The target is a CbbQ/NirQ/NorQ C-terminal domain-containing protein.

Target sequence: MLNEAFLERFPVTFEQEYPSTSIEQKILSKLCSDADFCKRLADWADIIRKTFYDGGIEEIISTRRLVHIVRAYNIFGDKAKAIQVCVNRFDDETKQAFLELYDKVDADFVMPVDETPTV

Starting minibinder: VSDKEIKELKKKIIKIYKKFEKIADEDDREEIQDYLYFILTDEDLTYKQLMKALKYIEKMYEEAIREKEEEEEQ

Computed backbone of the complex, before any changes:
């Protein structure tokens, strides 16, 4: 019934189903009046999930994390900072991949360049 | 606003976080940890942005306290 080739096309766990892009956009819109930002976040998460399923990255962005980005935007007033706040927990390779993918869905996004953190 | 005022505001944020951390659920703790990490590593945050973060964390702490008090009354 299921074989190894078929299993490679699905995530490791069946429990990792995600809302559709339109459902995620509606969730975010309840918290943020900037409809373009909500759409870009939902599209971004979709691209990340597709890239994850293709084996190109090892992490995804959950709907809960998208909500945190919107809340961070409400606090800090800056979309680029809000995204950075919520992707900083990932390792440098994953964080960079996420930011590069967001840059593709948002022409206004300026890729942040962190100066070396003070140790 | 001086660098010393910024440092003092960050100290207040850390202090309220330590209180919040003890009573917050895991999801709320993770959210605020992300904000705290950014606050401590980003050099471009203004006093107003830090004040908004402080007020948000204080609000989250007050909500967590109310939830705990309601549980104790039941």
């Amino acid at each position: 019934m299921l074989n190894e080739a078929f299993l490679e096309r699905f995530p490791v766990t069946f429990e990792q189903e995600y809302p559709s892009t339109s459902i995620e956009q509606k969730i975010l819109s309840k918290l943020c009046s900037d409809a373009d930002f909500c759409k870009r976040l939902a599209d971004w998460a979709d691209i990340i999930r597709k890239t994850f399923y293709d084996g190109g990255i090892e992490e995804i962005i959950s709907t809960r994390r998208l909500v945190h980005i919107v809340r961070a935007y409400n606090i800090f007033g800056d979309k680029a900072k809000a995204i950075q706040v919520c992707v900083n927990r990932f390792d440098d390779e994953t964080k960079q991949a996420f930011l590069e993918l967001y840059d593709k869905v948002d022409a206004d996004f300026v890729m942040p360049v962190d100066e070396t953190p003070t140790v | 606003v001086s660098d010393k005022e910024i440092k003092e505001l960050k100290k207040k944020i850390i202090k309220i976080y330590k209180k919040f951390e003890k009573i917050a659920d895991e999801d709320d703790r993770e959210e605020i940890q992300d904000y705290l990490y950014f606050i401590l590593t980003d050099e471009d945050l203004t006093y107003k942005q830090l004040m908004k973060a402080l007020k948000y964390i204080e609000k989250m702490y007050e909500e967590a306290i109310r939830e705990k008090e309601e549980e104790e009354e039941q």

All structures here are computed, and each outcome reflects a prediction model's assessment of the interface rather than a measurement.

F38V + I39E is strongly disfavored by the calculation. In the starting binder's second helix, Phe38 rests against target Phe76, Lys81, Gln84 and Val85, and Ile39 also meets Phe76. The model cannot place the variant reliably. Valine may be too short for this surface, and glutamate may be costly beside a nonpolar ring, but their effects cannot be separated.

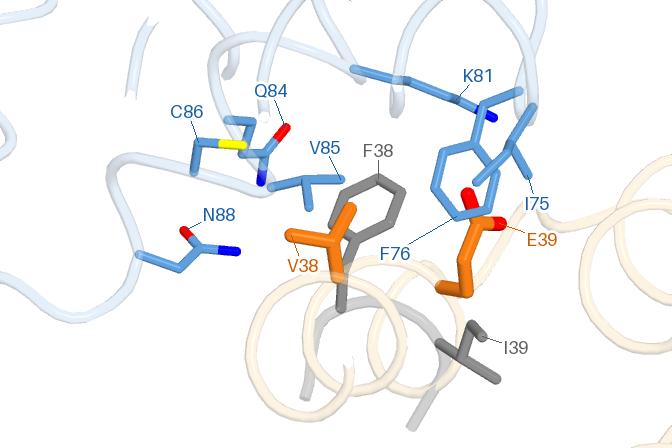
F38V + I39E overlaid on the earlier pose near target Phe76 and Val85, with old side chains gray, new ones orange and target residues blue. Each close-up shows one of several predicted models, with close polar atoms joined by dashes; the discussion ignores those that don't recur across predictions.

Q49W + Y56D is predicted to bind much worse. In helix 3, binder Gln49 lies against target Phe76 and hydrogen-bonds to its backbone; tryptophan keeps only the packing. Binder Tyr56 covers target Ile75, which the small, charged aspartate hardly reaches. New contacts elsewhere apparently cannot compensate.

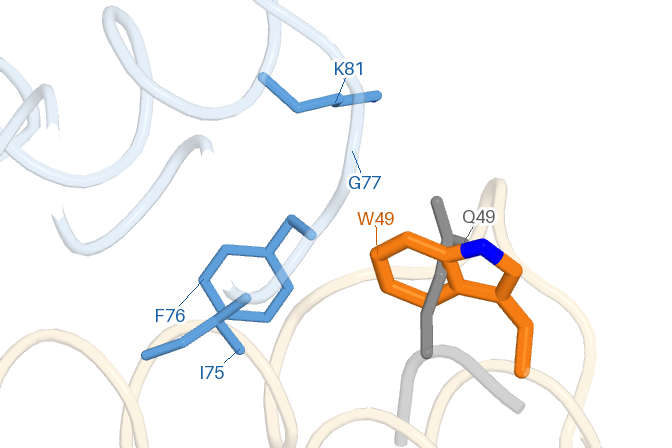
Q49W beside target Ile75, Phe76, Gly77 and Lys81.

Y35R + Y37F is far less likely to bind, by the model. In helix 2, binder Tyr35 touches target Ala72, Ile75 and Val85 and hydrogen-bonds to the His68 backbone, while binder Tyr37 meets target Asn88. No dependable complex emerges. Putting a charge among nonpolar side chains seems more damaging than removing the hydroxyl at position 37, though neither mutation is tested alone.

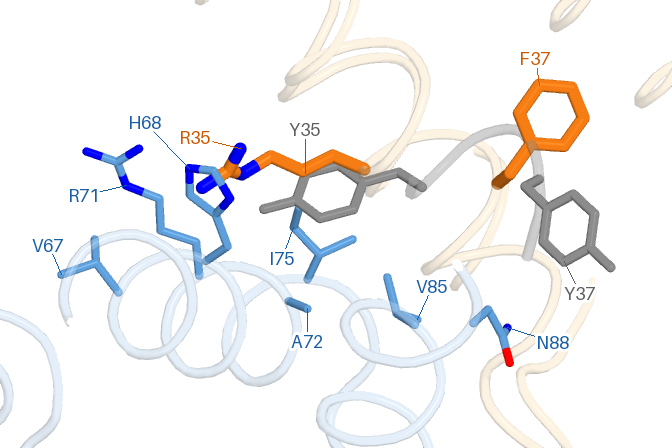
Y35R + Y37F on the earlier pose, near target His68, Ile75, Val85 and Asn88.

D34Q + Q49A is predicted to destabilize the complex. Binder Asp34, in helix 2, forms salt bridges with target Arg65 and Arg89, whereas neutral glutamine turns to target Val85 and Asn88. Binder Ala49 gives up both the packing and the hydrogen bond with target Phe76. The binder shifts position, and either loss could contribute.

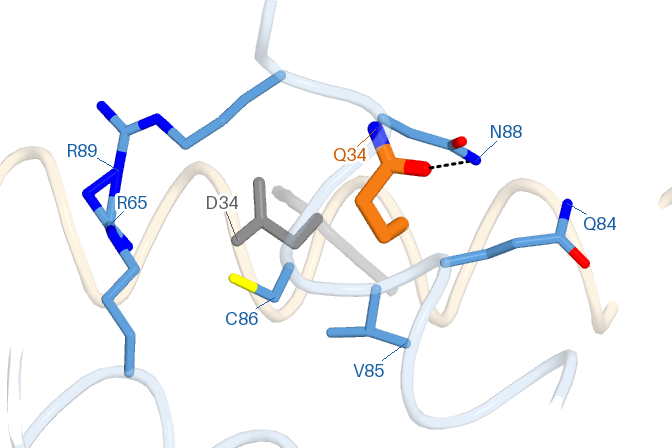
D34Q among target Arg65, Val85, Asn88 and Arg89.

The calculation heavily disfavors E30L + E43Y. Binder Glu30, in helix 2, has a backbone hydrogen bond with target Arg89, and loop residue Glu43 only grazes target Thr118. The variant's placement is uncertain, and these modest contacts do not explain so large an effect.

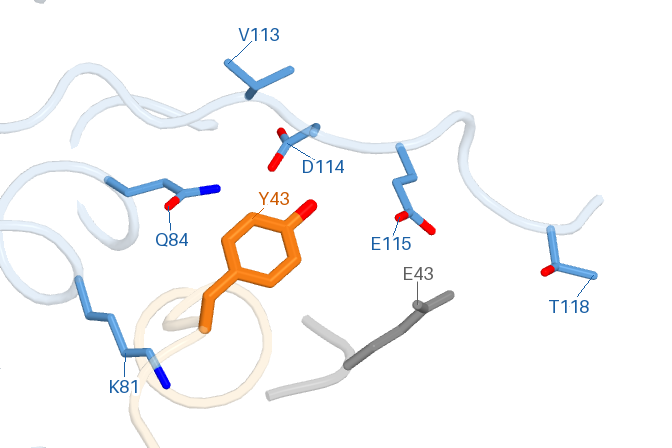
E43Y on the earlier pose, near target Lys81, Gln84 and Thr118.

Q49S + Y56R is predicted to bind worse. Binder Ser49 still touches target Phe76 but lacks glutamine's hydrogen bond to the backbone. Binder Arg56 keeps contact with target Ile75 while bringing a positive charge against target Arg71. The missing bond and the repulsion are both plausible costs, as is a lost salt bridge between binder Asp42 and target Lys81.

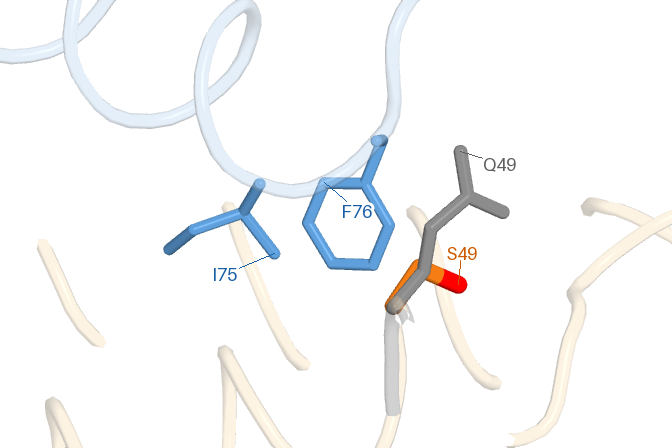
Q49S beside target Ile75 and Phe76, with the old binder overlaid on the new pose.

E31K + L45Q is predicted to destabilize the complex severely. Binder Glu31, in helix 2, touches target His68 and pairs with Arg71, while Leu45 in the binder's loop leans on target Phe76. The model finds no convincing arrangement for the variant. Lysine may repel the arginine, and glutamine may suit the aromatic ring less well than leucine does.

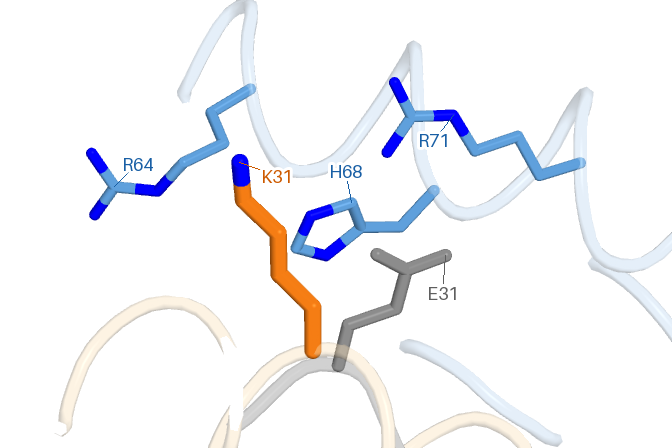
E31K on the earlier pose, facing target Arg64, His68 and Arg71.

E31M + Q49M is also strongly disfavored, and its binding geometry is unresolved. Methionine can reproduce neither binder Glu31's salt bridge to target Arg71 nor binder Gln49's hydrogen bond to target Phe76. Removing polar links from both helices at once may be too much, although that does not show either to be indispensable.

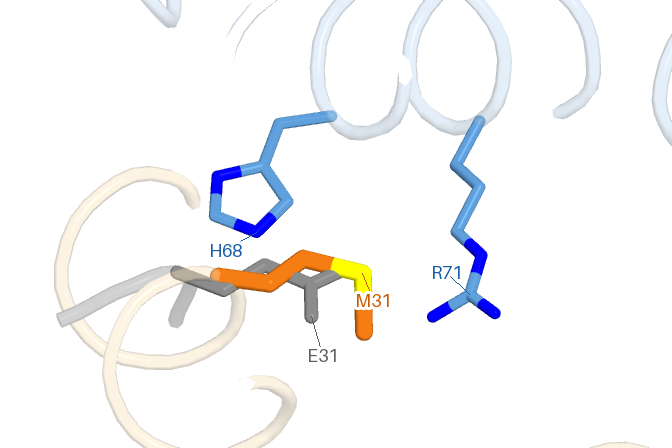
E31M near target His68 and Arg71.

With D34E + I39M, the model finds binding less likely. Binder Glu34 keeps the salt bridge to target Arg65 but loses the one to Arg89, which also loses its backbone hydrogen bond with binder Glu30. Binder Met39 still meets target Phe76. This points tentatively to position 34, where one extra methylene may move the charge from its place between two arginines.

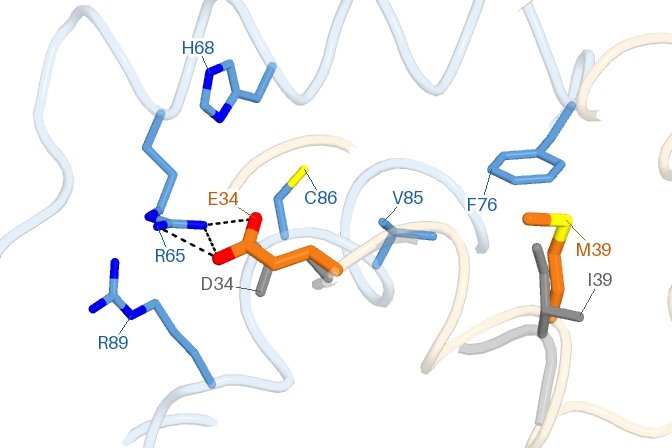
D34E + I39M with target Arg65, Phe76 and Arg89.

K52R + M60R is predicted to stabilize the complex. Both sit in helix 3. Binder Arg52 retains lysine's packing against target Ile75 and adds a hydrogen bond to its backbone, and binder Asp44 gains a salt bridge with target Lys81. Binder Met60 has no consistent partner, and its replacement lies near the like charge of target Arg71, so position 52 seems the likelier source of the gain. Both mutations are carried forward as the running best.

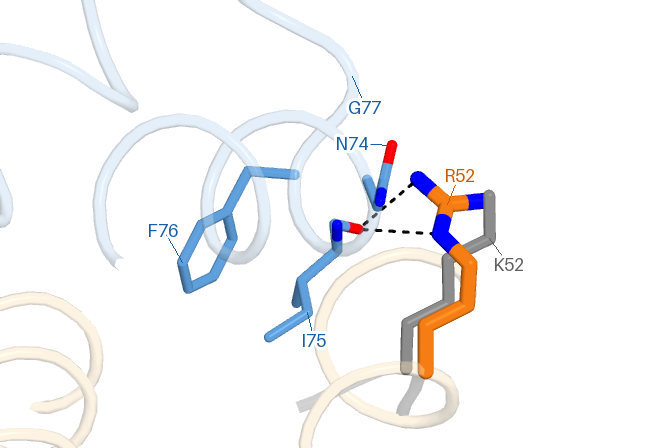
K52R alongside target Asn74, Ile75, Phe76 and Gly77.

L45W + Q49V is predicted to bind worse than the new running best. Binder Trp45 reaches target Lys81 as well as Phe76, but binder Val49 cannot hydrogen-bond through its side chain to the Phe76 backbone. Binder Asp44 also loses its salt bridge, and binder Arg52 its packing with target Ile75. Added bulk seems a poor substitute for these interactions.

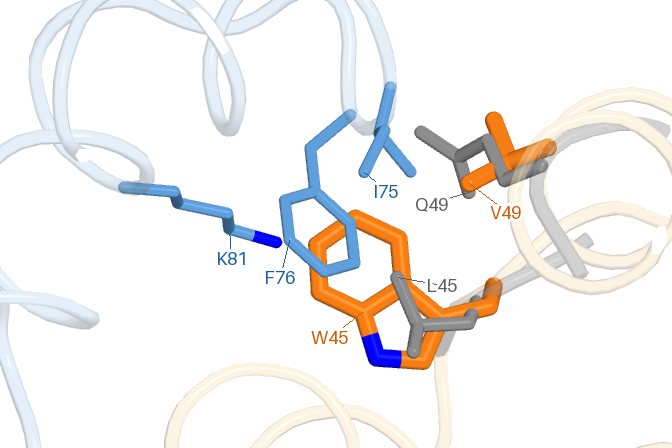
L45W + Q49V around target Ile75, Phe76 and Lys81.

E31S + R52I makes binding much less likely, by the model, and yields no trustworthy complex. Serine lacks the charge and reach that binder Glu31 offers target Arg71 and His68. Isoleucine cannot supply binder Arg52's hydrogen bond to target Ile75. Weakening both sites together may explain the drop.

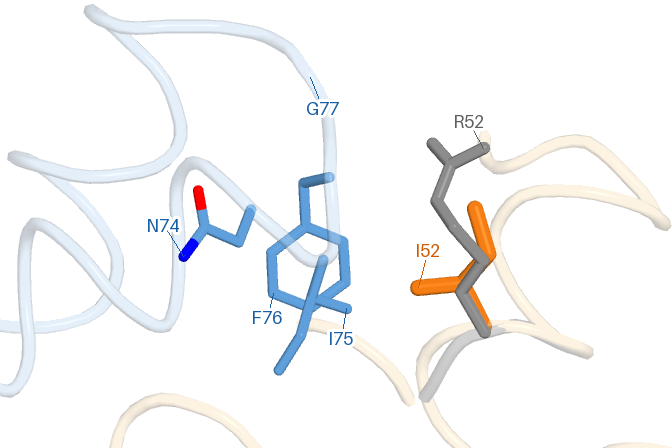
R52I on the earlier pose, near target Asn74, Ile75 and Phe76.

Y35L + I65K is favored by the calculation. Binder Leu35 gives up tyrosine's hydrogen bond to target His68 and its contact with Ala72, and settles against Ile75, Phe76 and Val85. Binder Asp34 now also touches target Val85 and binder Tyr56 reaches target Arg71, while binder Ile39 leaves Phe76. Position 65, in the binder's third helix, has no lasting target contact either way, so leucine's fit to the nonpolar patch is the more plausible cause. Both mutations join the running best.

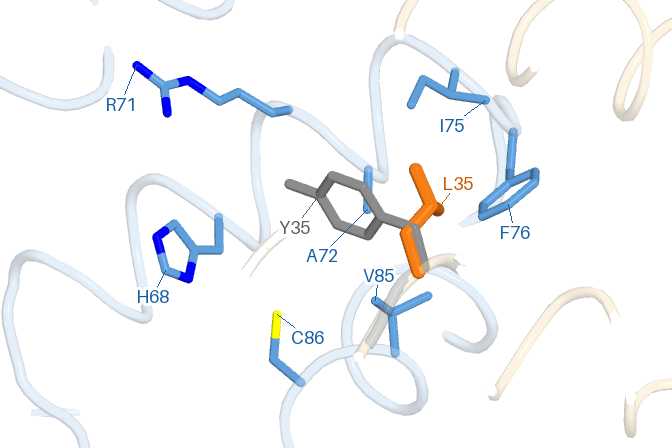
Y35L among target His68, Ala72, Ile75, Phe76 and Val85.

E43R + Y61T leaves predicted binding about the same. Neither binder position, 43 in the loop or 61 in helix 3, engages the target consistently before or after, which probably explains why even a charge reversal is tolerated. The mutations are not kept.

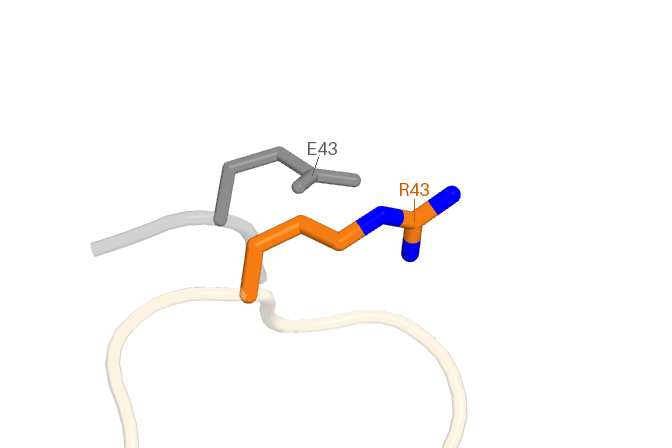
E43R, with no target residue close enough to draw.

The calculation is essentially indifferent to K15R + K48R. These mutations preserve positive charge in the binder's first and third helices, at sites without a regular target partner, so little effect is expected. The running best stands.

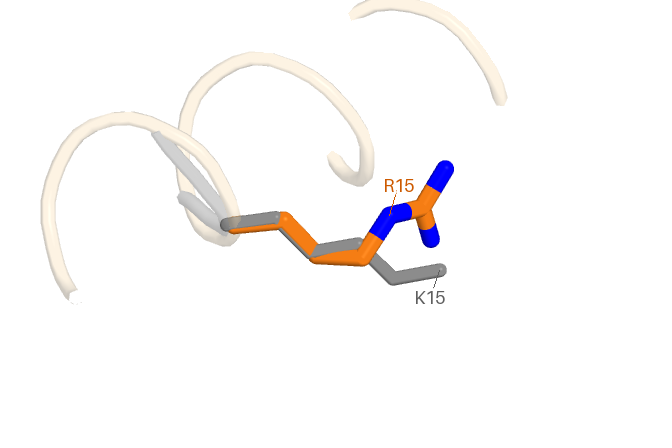
K15R, with no target residue within drawing range.

E31L + F38Q is predicted to bind about as well as the running best, and is not retained. Binder Leu31 loses the salt bridge but packs against target His68 and Arg71. Binder Gln38 trades the ring's broad packing for hydrogen bonds to target Gln84 and Asn88, while still touching Val85. These contacts, with new ones from binder Asp27 and Glu30, may offset the losses. In this background, neither Glu31's charge nor Phe38's ring appears essential.

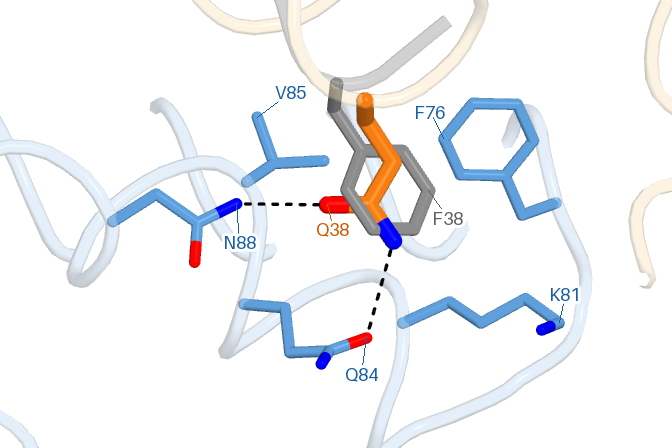
F38Q near target Phe76, Gln84, Val85 and Asn88.

E30Y + Y37L has little effect on the predicted stability of the complex. In the running best, binder Glu30 forms salt bridges with target Arg64 and Arg65; tyrosine instead lies against Arg65 and Arg89 and hydrogen-bonds to the latter. Binder Leu37 loses tyrosine's contact with target Asn88, and binder Leu35 leaves target Val85. Gains and losses seem to balance, and the running best is unchanged.

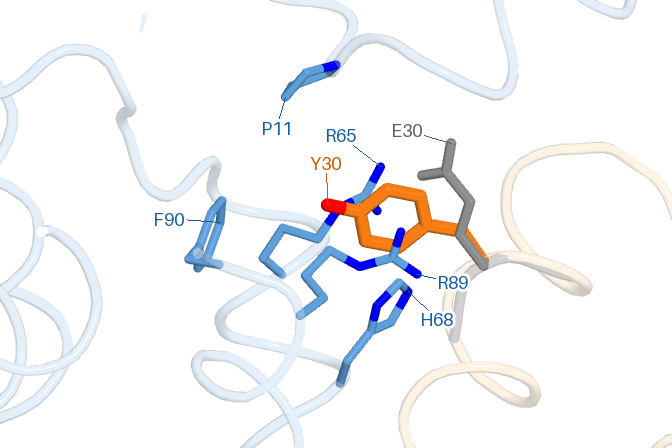
E30Y near target Arg65, His68 and Arg89, with the old binder overlaid on the new pose.

The best design overall carries Y35L + K52R + M60R + I65K and is predicted to bind better than the start.

Final sequence: VSDKEIKELKKKIIKIYKKFEKIADEDDREEIQDLLYFILTDEDLTYKQLMRALKYIEKRYEEAKREKEEEEEQ

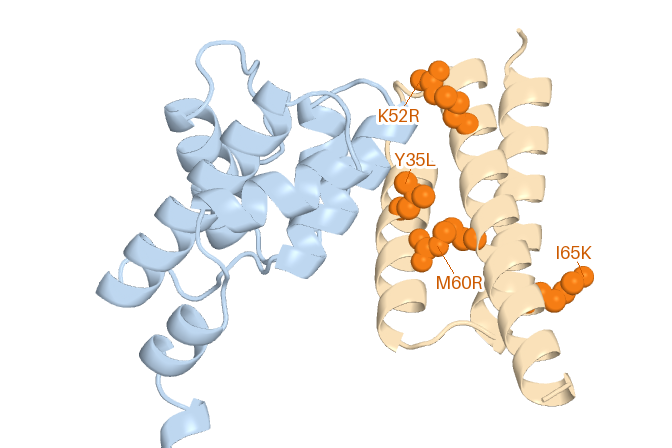
The final complex, with the target pale blue, the binder pale orange and side chains that differ from the start as orange spheres.

The predictions favor a binder that covers the target's nonpolar patch of Ile75, Phe76 and Val85. Binder Leu35, Phe38, Leu45 and Tyr56 provide that cover, while Gln49 and Arg52 add side chains long and polar enough to hydrogen-bond to the target backbone there. Facing target Arg64, Arg65, Arg71 and Arg89, the favored binder presents acidic Asp27, Glu30, Glu31 and Asp34, with the short aspartate at 34 bridging two arginines. There is some latitude where a replacement makes contacts of its own, as binder Tyr30, Leu31 and Gln38 do.

The predictions argue against charge at binder positions 35, 39 and 56, lysine at 31, a short side chain at 38, and replacing Asp34 or Gln49. Every variant lacking Gln49 is disfavored by the calculation, but because all mutations come in pairs, each single-position preference remains an inference.